Substitutions in a minibinder against an archaeal tetratricopeptide repeat protein

The starting design is a 67-residue minibinder that lays two helices across a largely helical surface of its target, an archaeal tetratricopeptide repeat protein. Every structure and binding effect described here is computed, and none has been measured.

Target sequence: MGSADEDIREGERLLNEFDYKGALARFDKAVKNAPNDPRGYFGKAEAAMGEQKASVDQILEWYRKAVDLDKKNVFYLTTLGSFCVEVGKFNEAEEFYNRATEIDEESAPLYYSEFAIGYYMRAPIIYEKFLDDKTMTMIKKKTLEYLLKAMDTTPAQAKQLIDAK

Starting binder sequence: MTAEELAELFVSYLKDFIKRKAEKFSKEDEDKAKLAKRVLDLFEKGFDEIIDFFADEFEELEEEDDE

Computed backbone of the complex, before any changes:
């Protein structure tokens, strides 16, 4: 019955249709009518990424507001983490994925895997002008650390398991 | 078996492991399903590069075993 619920549903429908401008307008209305509902801020961030007119800082502000209003929402945390990876804020991304794991340890393989793979694909691009062998080794070690965490294993144990089979 | 062959088998194992977790959690709610799809899509995009990681690591482990 709340008008914010209707605006959220319509904004999400418009997102699925790639109408980012229309979706943003609906999420703006949702935020005005329900300033403590995280869904409006999360929707604004999602729509703004598609519209490609908002700054990185503005999108971060909206994602962070959604997380602040719903601090145990692992989907918000991992989506914010994913955006941090995209824009090169790797330490912050790592923190958000680890917070998601602390809240929902059963899904840790998903959280660690998303960070590890995203980091590996993005970090060389972000560091392109400063990418030397030492930096690439650092990137690879961090990536390996999280992939092994995702499987709760070590390189030696993983090799032994595969050899045994 | 070469380090590359071991890495391919391990990465395939990892992919199947994450796929099983993703399928389990995707049944819990729509948000978990979106997360699971996002992770699997990333894995597919980075598959070959991750194989190179594990191949290098497995080669280093063989060198350490000589000590």
């Amino acid at each position: 019955m709340g008008s914010a619920d209707e605006d959220i549903r319509e904004g999400e429908r418009l997102l699925n249709e790639f109408d980012y401008k229309g979706a943003l307008a609906r999420f703006d209305k949702a935020v005005k009518n329900a300033p403590n509902d995280p869904r409006g801020y999360f929707g604004k961030a999602e729509a703004a990424m598609g519209e490609q007119k908002a700054s990185v800082d503005q999108i971060l502000e909206w994602y962070r507001k959604a997380v602040d209003l719903d601090k145990k929402n692992v989907f918000y945390l991992t989506t914010l983490g994913s955006f941090c990876v995209e824009v090169g804020k790797f330490n912050e991304a790592e923190e958000f994925y680890n917070r998601a794991t602390e809240i929902d340890e059963e899904s840790a393989p998903l959280y660690y895997s998303e960070f590890a793979i995203g980091y590996y694909m993005r970090a060389p691009i972000i560091y392109e002008k400063f990418l030397d062998d030492k930096t690439m080794t650092m990137i690879k070690k961090k990536t390996l650390e999280y992939l092994l965490k995702a499987m709760d294993t070590t390189p030696a144990q993983a090799k032994q398991l595969i050899d045994a089979k | 078996m070469t380090a590359e062959e071991l890495a391919e088998l391990f990465v395939s194992y990892l992919k199947d492991f994450i796929k099983r977790k993703a399928e389990k959690f995707s049944k819990e709610d729509e948000d978990k399903a979106k997360l699971a799809k996002r992770v699997l899509d990333l894995f597919e995009k980075g598959f070959d590069e991750i194989i190179d990681f594990f191949a290098d690591e497995f080669e280093e482990l063989e060198e350490e075993d000589d000590e």

The binder's first helix presents mostly hydrophobic side chains to target Pro109, Met151 and Ile162. Its second runs from target Phe75, past Glu114 and Ile117, to Leu144, Leu147 and Lys159. Throughout, residues numbered up to 67 are the binder's, and higher numbers are the target's. Each design is made from, and compared with, the current lead, initially the starting design.

1. F53W enlarges a second-helix ring that rests against target Tyr120, Lys140 and Thr143. Grafting it onto the current lead is predicted to loosen its grip on the target. Trp53 keeps those neighbours and reaches Met136 and Ile139, but Ile50 comes off target Ile117 and Arg38 packs less against Glu114. The bulky indole may gain its reach by unseating the rest of the helix.

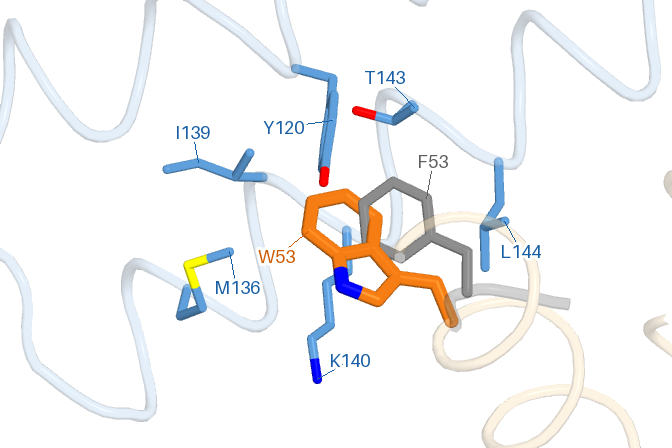
F53W beside target Tyr120, Met136, Ile139, Lys140 and Thr143, with the old side chain gray, the new one orange and target residues blue. These views use one predicted model apiece and draw its polar contacts as dashes; some don't hold up in repeat predictions, and the text doesn't count them.

2. L14G+K21M changes the first helix, where Leu14 touches target Met151 and Lys21 lies against Pro109. The predicted effect is that binding gets much weaker. Met21 still meets Pro109, whereas Gly14 only grazes Met151. Glycine removes a hydrophobic contact and tends to destabilize helices, so I suspect it first, though the pair is not separated.

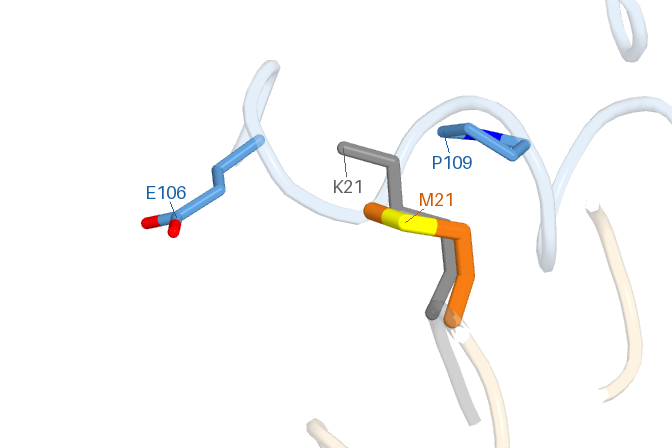
K21M with target Glu106 and Pro109.

3. L14V+F25N shortens the leucine on target Met151 and replaces the ring lying on Ser107 and Leu110. In this variant, the modelled interaction is weakened. Val14 still reaches Met151, while Asn25 touches Leu110 and hydrogen-bonds to Ser107. That bond may be poor payment for the ring's nonpolar surface, but valine's lower helix propensity could also contribute.

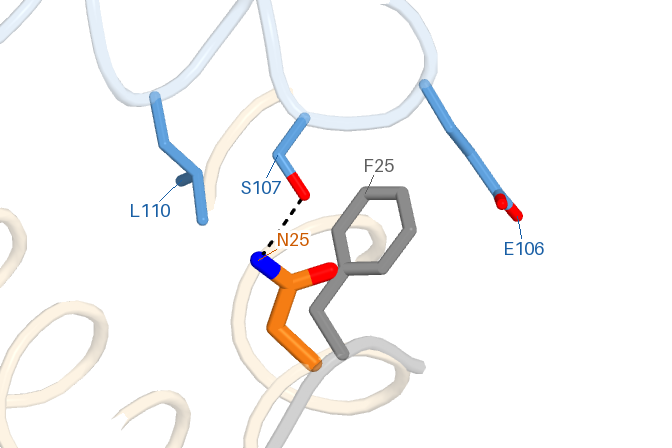
F25N with target Glu106, Ser107 and Leu110.

4. E57L puts a hydrophobic side chain in place of a second-helix glutamate touching target Leu144. Adding it leaves the predicted grip about the same, and the lead is kept. Leu57 also meets Leu144, seemingly a natural match, but Leu6, Leu9 and Leu61 lose contacts with the target, perhaps offsetting any benefit.

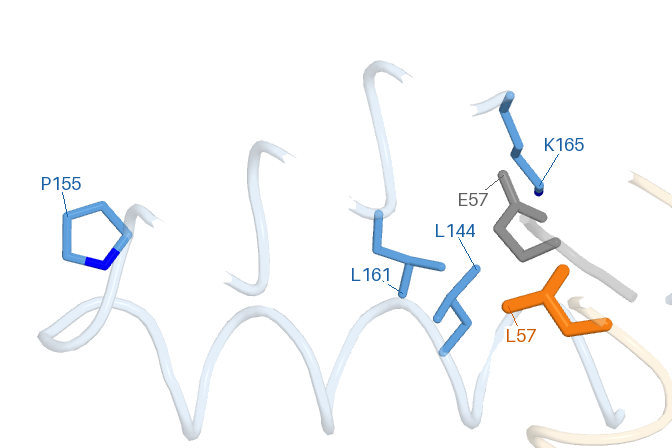
E57L with target Leu144, Pro155, Leu161 and Lys165.

5. G46N+L61I alters the second helix, where Gly46 hardly reaches target Met121 and Leu61 rests on Pro155. The predicted effect is much stronger binding, and this design becomes the current lead. Asn46 lies against Ile117 and Met121, Ile61 touches Lys159 as well as Pro155, and Phe10 shifts toward target Leu148. Asparagine plausibly fills a space that glycine leaves empty, although this design alone cannot divide the credit.

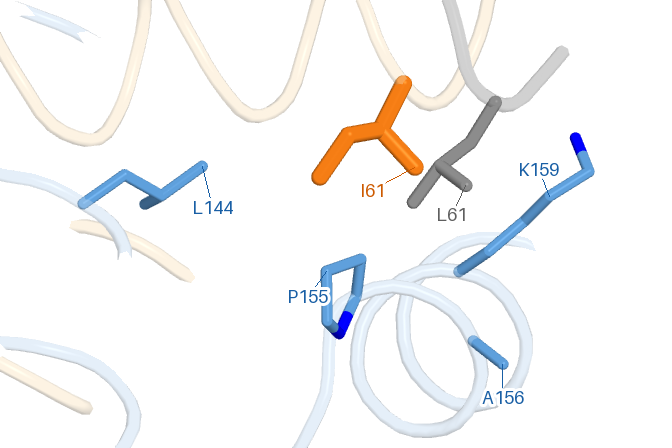
L61I with target Leu144, Pro155, Ala156 and Lys159.

6. F53M+E62D replaces the ring, which now touches target Leu144 and Leu147 besides Tyr120, Lys140 and Thr143, and shortens a glutamate lying on Ile162. In this variant, the computed interaction is weakened. Met53 misses both leucines, and Asp62 has no lasting contact. A flexible chain may fill this broad site less well than a flat ring, though the aspartate could share the cost.

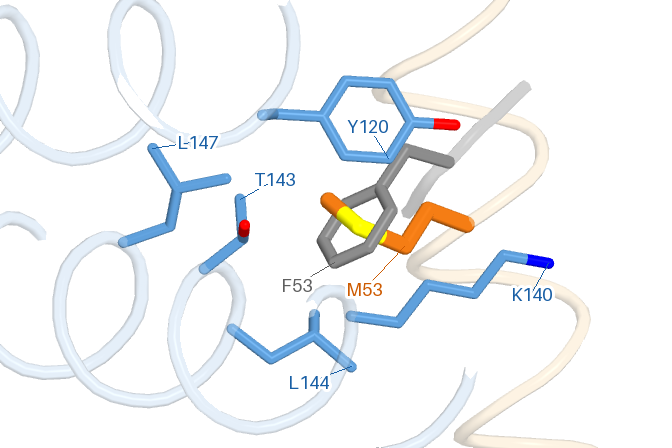
F53M with target Tyr120, Lys140, Thr143, Leu144 and Leu147.

7. L14F enlarges the residue sitting on target Ala150 and Met151. Grafting it onto the lead leaves the predicted grip essentially unchanged, so it is not kept. Phe14 extends to Leu147, while Phe10 loses target Leu148 and Thr153. There seems to be room for a larger hydrophobe, but only by trading contacts along the helix.

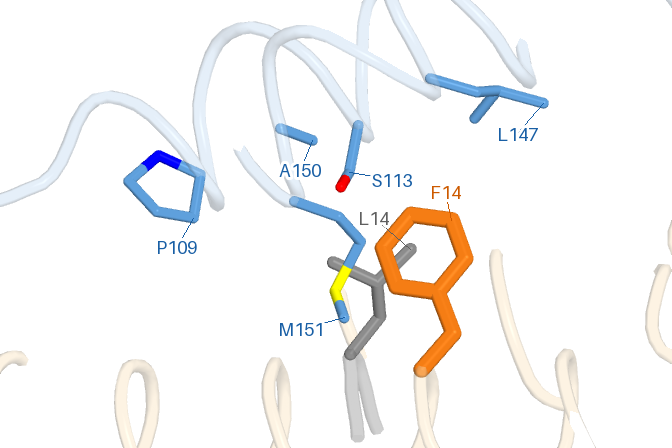
L14F with target Pro109, Ser113, Leu147, Ala150 and Met151.

8. R38Y+E62Q replaces a second-helix arginine that hydrogen-bonds to target Thr78 and Thr79 and forms a salt bridge with Glu114, along with the glutamate on Ile162. Binding is expected to get much weaker. No reliable pose emerges, so there are no new contacts to interpret. Tyrosine cannot reproduce arginine's charge or its spread of hydrogen-bond donors, making it the likelier cause, though E62Q is not tested alone.

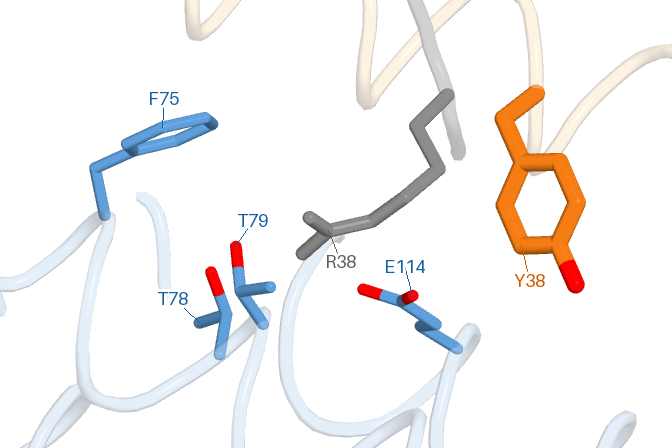
R38Y with target Phe75, Thr78, Thr79 and Glu114.

9. F17L trims a first-helix ring that touches target Ser107 and Pro109. In this variant, the predicted interaction is strengthened, and it becomes the current lead. Leu17 spans Pro109 and Met151, Ile18 gains target Ser113, and Lys21 hydrogen-bonds to the backbone of Glu106 in a target loop. The smaller side chain probably lets this stretch of helix settle more snugly.

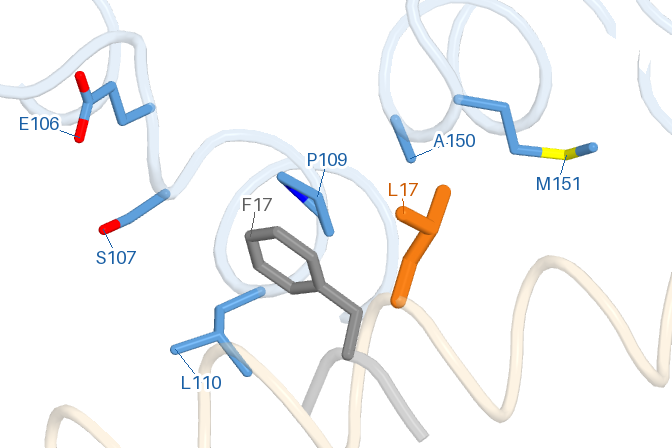
F17L with target Glu106, Ser107, Pro109, Leu110, Ala150 and Met151.

10. Y13V+F54M removes two rings, Tyr13 on target Met151 and Phe54 on Leu144, Leu147 and Met151. Putting both substitutions into the lead leaves its modelled grip about the same, and neither is carried forward. Val13 still touches Met151, and Met54 keeps both leucines. Smaller hydrophobes apparently suffice at these positions.

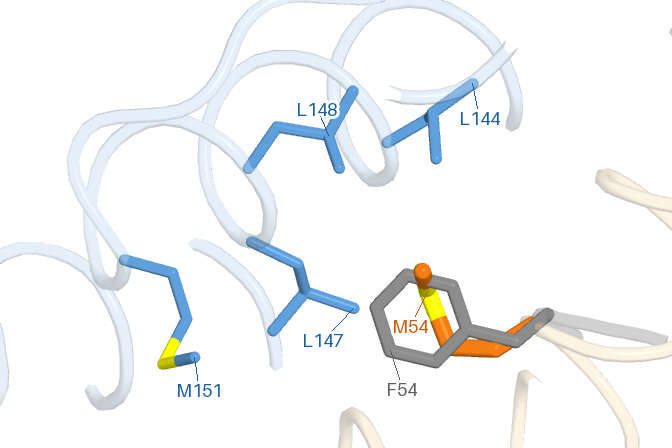
F54M with target Leu144, Leu147, Leu148 and Met151.

11. D16Q neutralizes a first-helix aspartate that has no persistent contact with the target. The expected effect is that binding gets neither stronger nor weaker. Gln16 makes no lasting contact either, as fits a position outside the interface, and Asp16 stays.

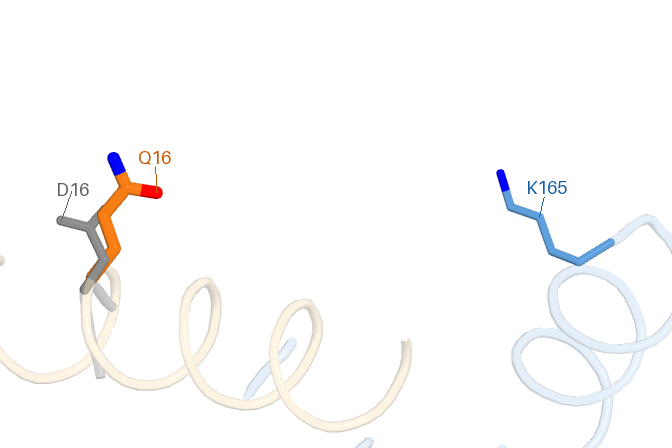
D16Q with target Lys165.

12. F54L puts a leucine in place of the ring against target Leu144, Leu147 and Met151. In this variant, the computed interaction is preserved, and the lead stands. Leu54 retains only Leu147, while Leu14 picks up target Ala150 and Glu62 forms a salt bridge with Lys165. Those gains may compensate, but as with methionine, the aromatic ring looks dispensable.

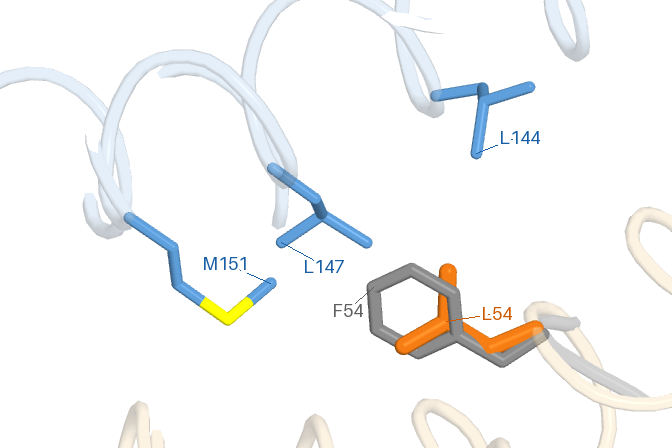
F54L with target Leu144, Leu147 and Met151.

13. L35I changes the branching of a second-helix leucine nestled against target Phe75, Thr78 and Tyr111. Grafting it onto the lead is predicted to loosen its grip. Ile35 keeps Phe75 and Tyr111 but exchanges Thr78 for Val74. Since the two side chains are isomers, shape is the probable explanation: branching next to the backbone seems to fit this site less well.

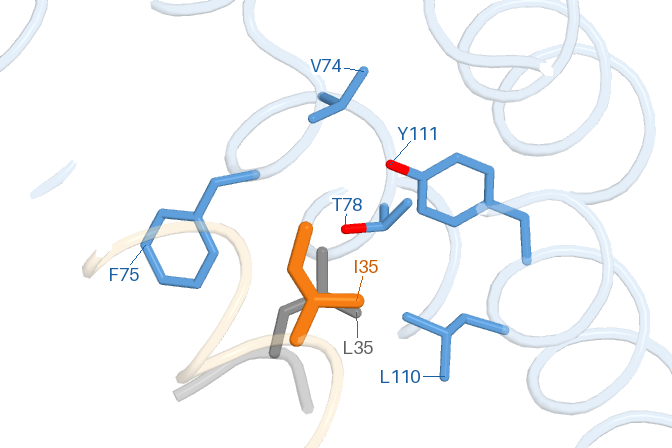
L35I with target Val74, Phe75, Thr78, Leu110 and Tyr111.

14. L17W+K45D enlarges the leucine between target Pro109 and Met151 and reverses the charge of a lysine with no stable contact. The predicted effect is weaker binding. Trp17 touches Ser107 and Pro109, as phenylalanine did, and both the Ile18 contact with Ser113 and the Lys21 hydrogen bond to Glu106 disappear. Asp45 remains unengaged, so bulk at 17 is the simpler explanation, although a charge effect is possible.

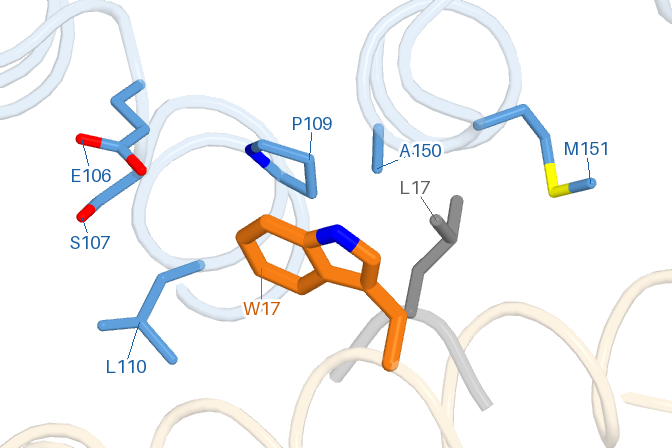
L17W with target Glu106, Ser107, Pro109, Leu110 and Met151.

15. K34L+E57S replaces two charged residues on the second helix, Lys34 against target Phe75 and Glu57, now against Lys140. In this variant, the modelled interaction is preserved, and neither substitution is kept. Leu34 still lies on Phe75, and Ser57 touches Leu144. Neither charge appears essential, and position 57 has now accepted both leucine and serine.

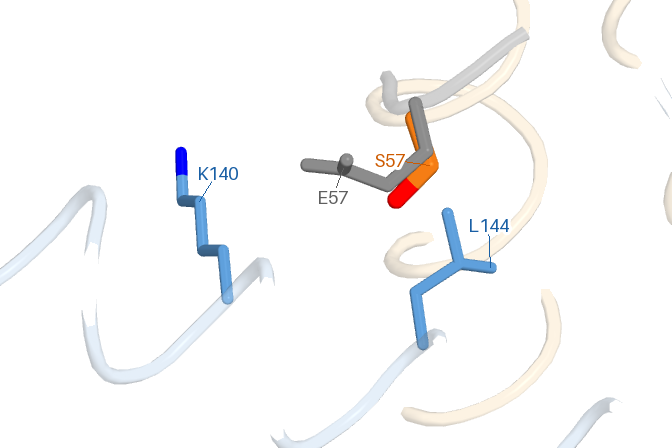
E57S with target Lys140 and Leu144.

16. N46G removes the side chain lying on target Ile117 and Met121, restoring the starting residue. Making this substitution loosens the predicted grip. Gly46 scarcely contacts Met121, Glu49 loses that methionine, and Phe54 loses Leu144. This isolates a contribution from Asn46, probably through filling space and perhaps steadying the helix, without showing that it explains the whole gain in design 5.

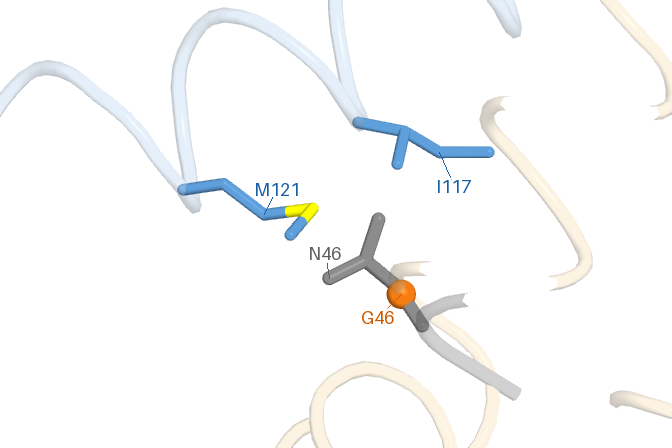
N46G with target Ile117 and Met121.

17. V11T adds a hydroxyl at a first-helix position with no regular target contact. Binding is expected to get neither stronger nor weaker, and Val11 stays. Thr11 is similar in shape and also stays clear of the target, which presumably explains the indifference.

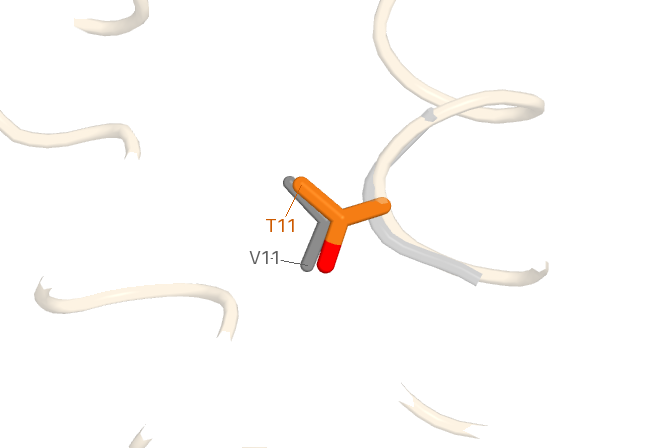
V11T, with no target residue near enough to be drawn.

18. L14N+L17S makes two leucines polar, Leu14 on target Met151 and Leu17 on Pro109 and Met151. In this variant, the computed interaction is greatly weakened. Asn14 still touches Met151 and hydrogen-bonds to the backbone of Asp152, and Ser17 also bonds to Asp152, but its Pro109 contact and the Lys21 bond to Glu106 are gone. The new hydrogen bonds apparently cannot replace hydrophobic cover of this patch, though the two substitutions cannot be weighed separately.

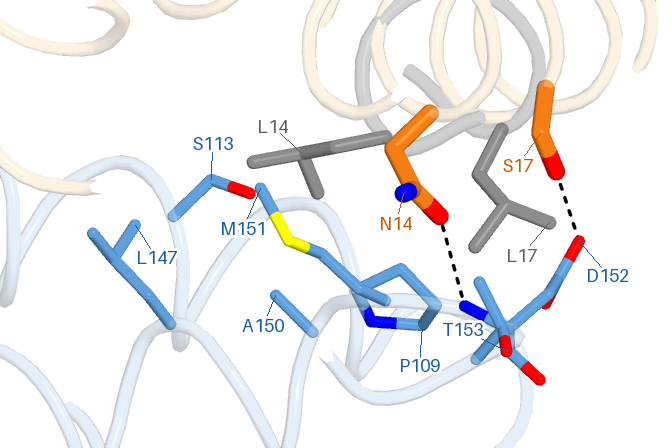
L14N+L17S with target Pro109, Leu147, Ala150, Met151 and Asp152.

The best design overall is design 9, carrying F17L+G46N+L61I. It is predicted to bind much more strongly than the starting design, with a confidently modelled interface.

Final binder sequence: MTAEELAELFVSYLKDLIKRKAEKFSKEDEDKAKLAKRVLDLFEKNFDEIIDFFADEFEEIEEEDDE

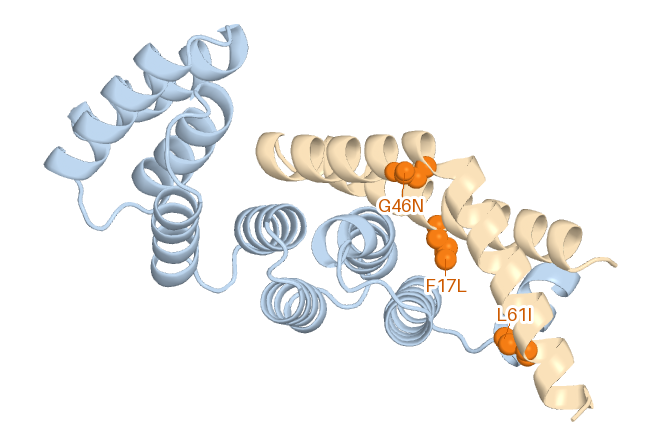
The final complex, with the target pale blue, the binder pale orange and side chains that differ from the start as orange spheres.

For this target, the predictions favor well-fitted hydrophobic side chains on both helices, with a few polar anchors. On the first helix, the patch at target Pro109 and Met151 prefers leucine to an aromatic ring at 17 and accepts leucine or phenylalanine at 14. Lys21 and Phe25 meet the target loop at Glu106 and Ser107 and look worth keeping, though each is changed only alongside position 14.

On the second helix, the predictions favor Leu35 against target Phe75, Thr78 and Tyr111, and probably Arg38 for its bonds to Thr78, Thr79 and Glu114. They favor asparagine over glycine at 46, facing Ile117 and Met121, and phenylalanine at 53, between Tyr120 and Leu147. Ile61 has no demonstrated role of its own and makes no steady contact in the final model. Position 54 accepts several hydrophobes, and 11, 13, 16, 34 and 57 tolerate the substitutions tried.

The predictions argue against tryptophan at 53, isoleucine at 35, large rings at 17, and glycine or small polar residues facing Pro109 and Met151. Here an added contact or hydrogen bond seems worth little if it disturbs the packing around it.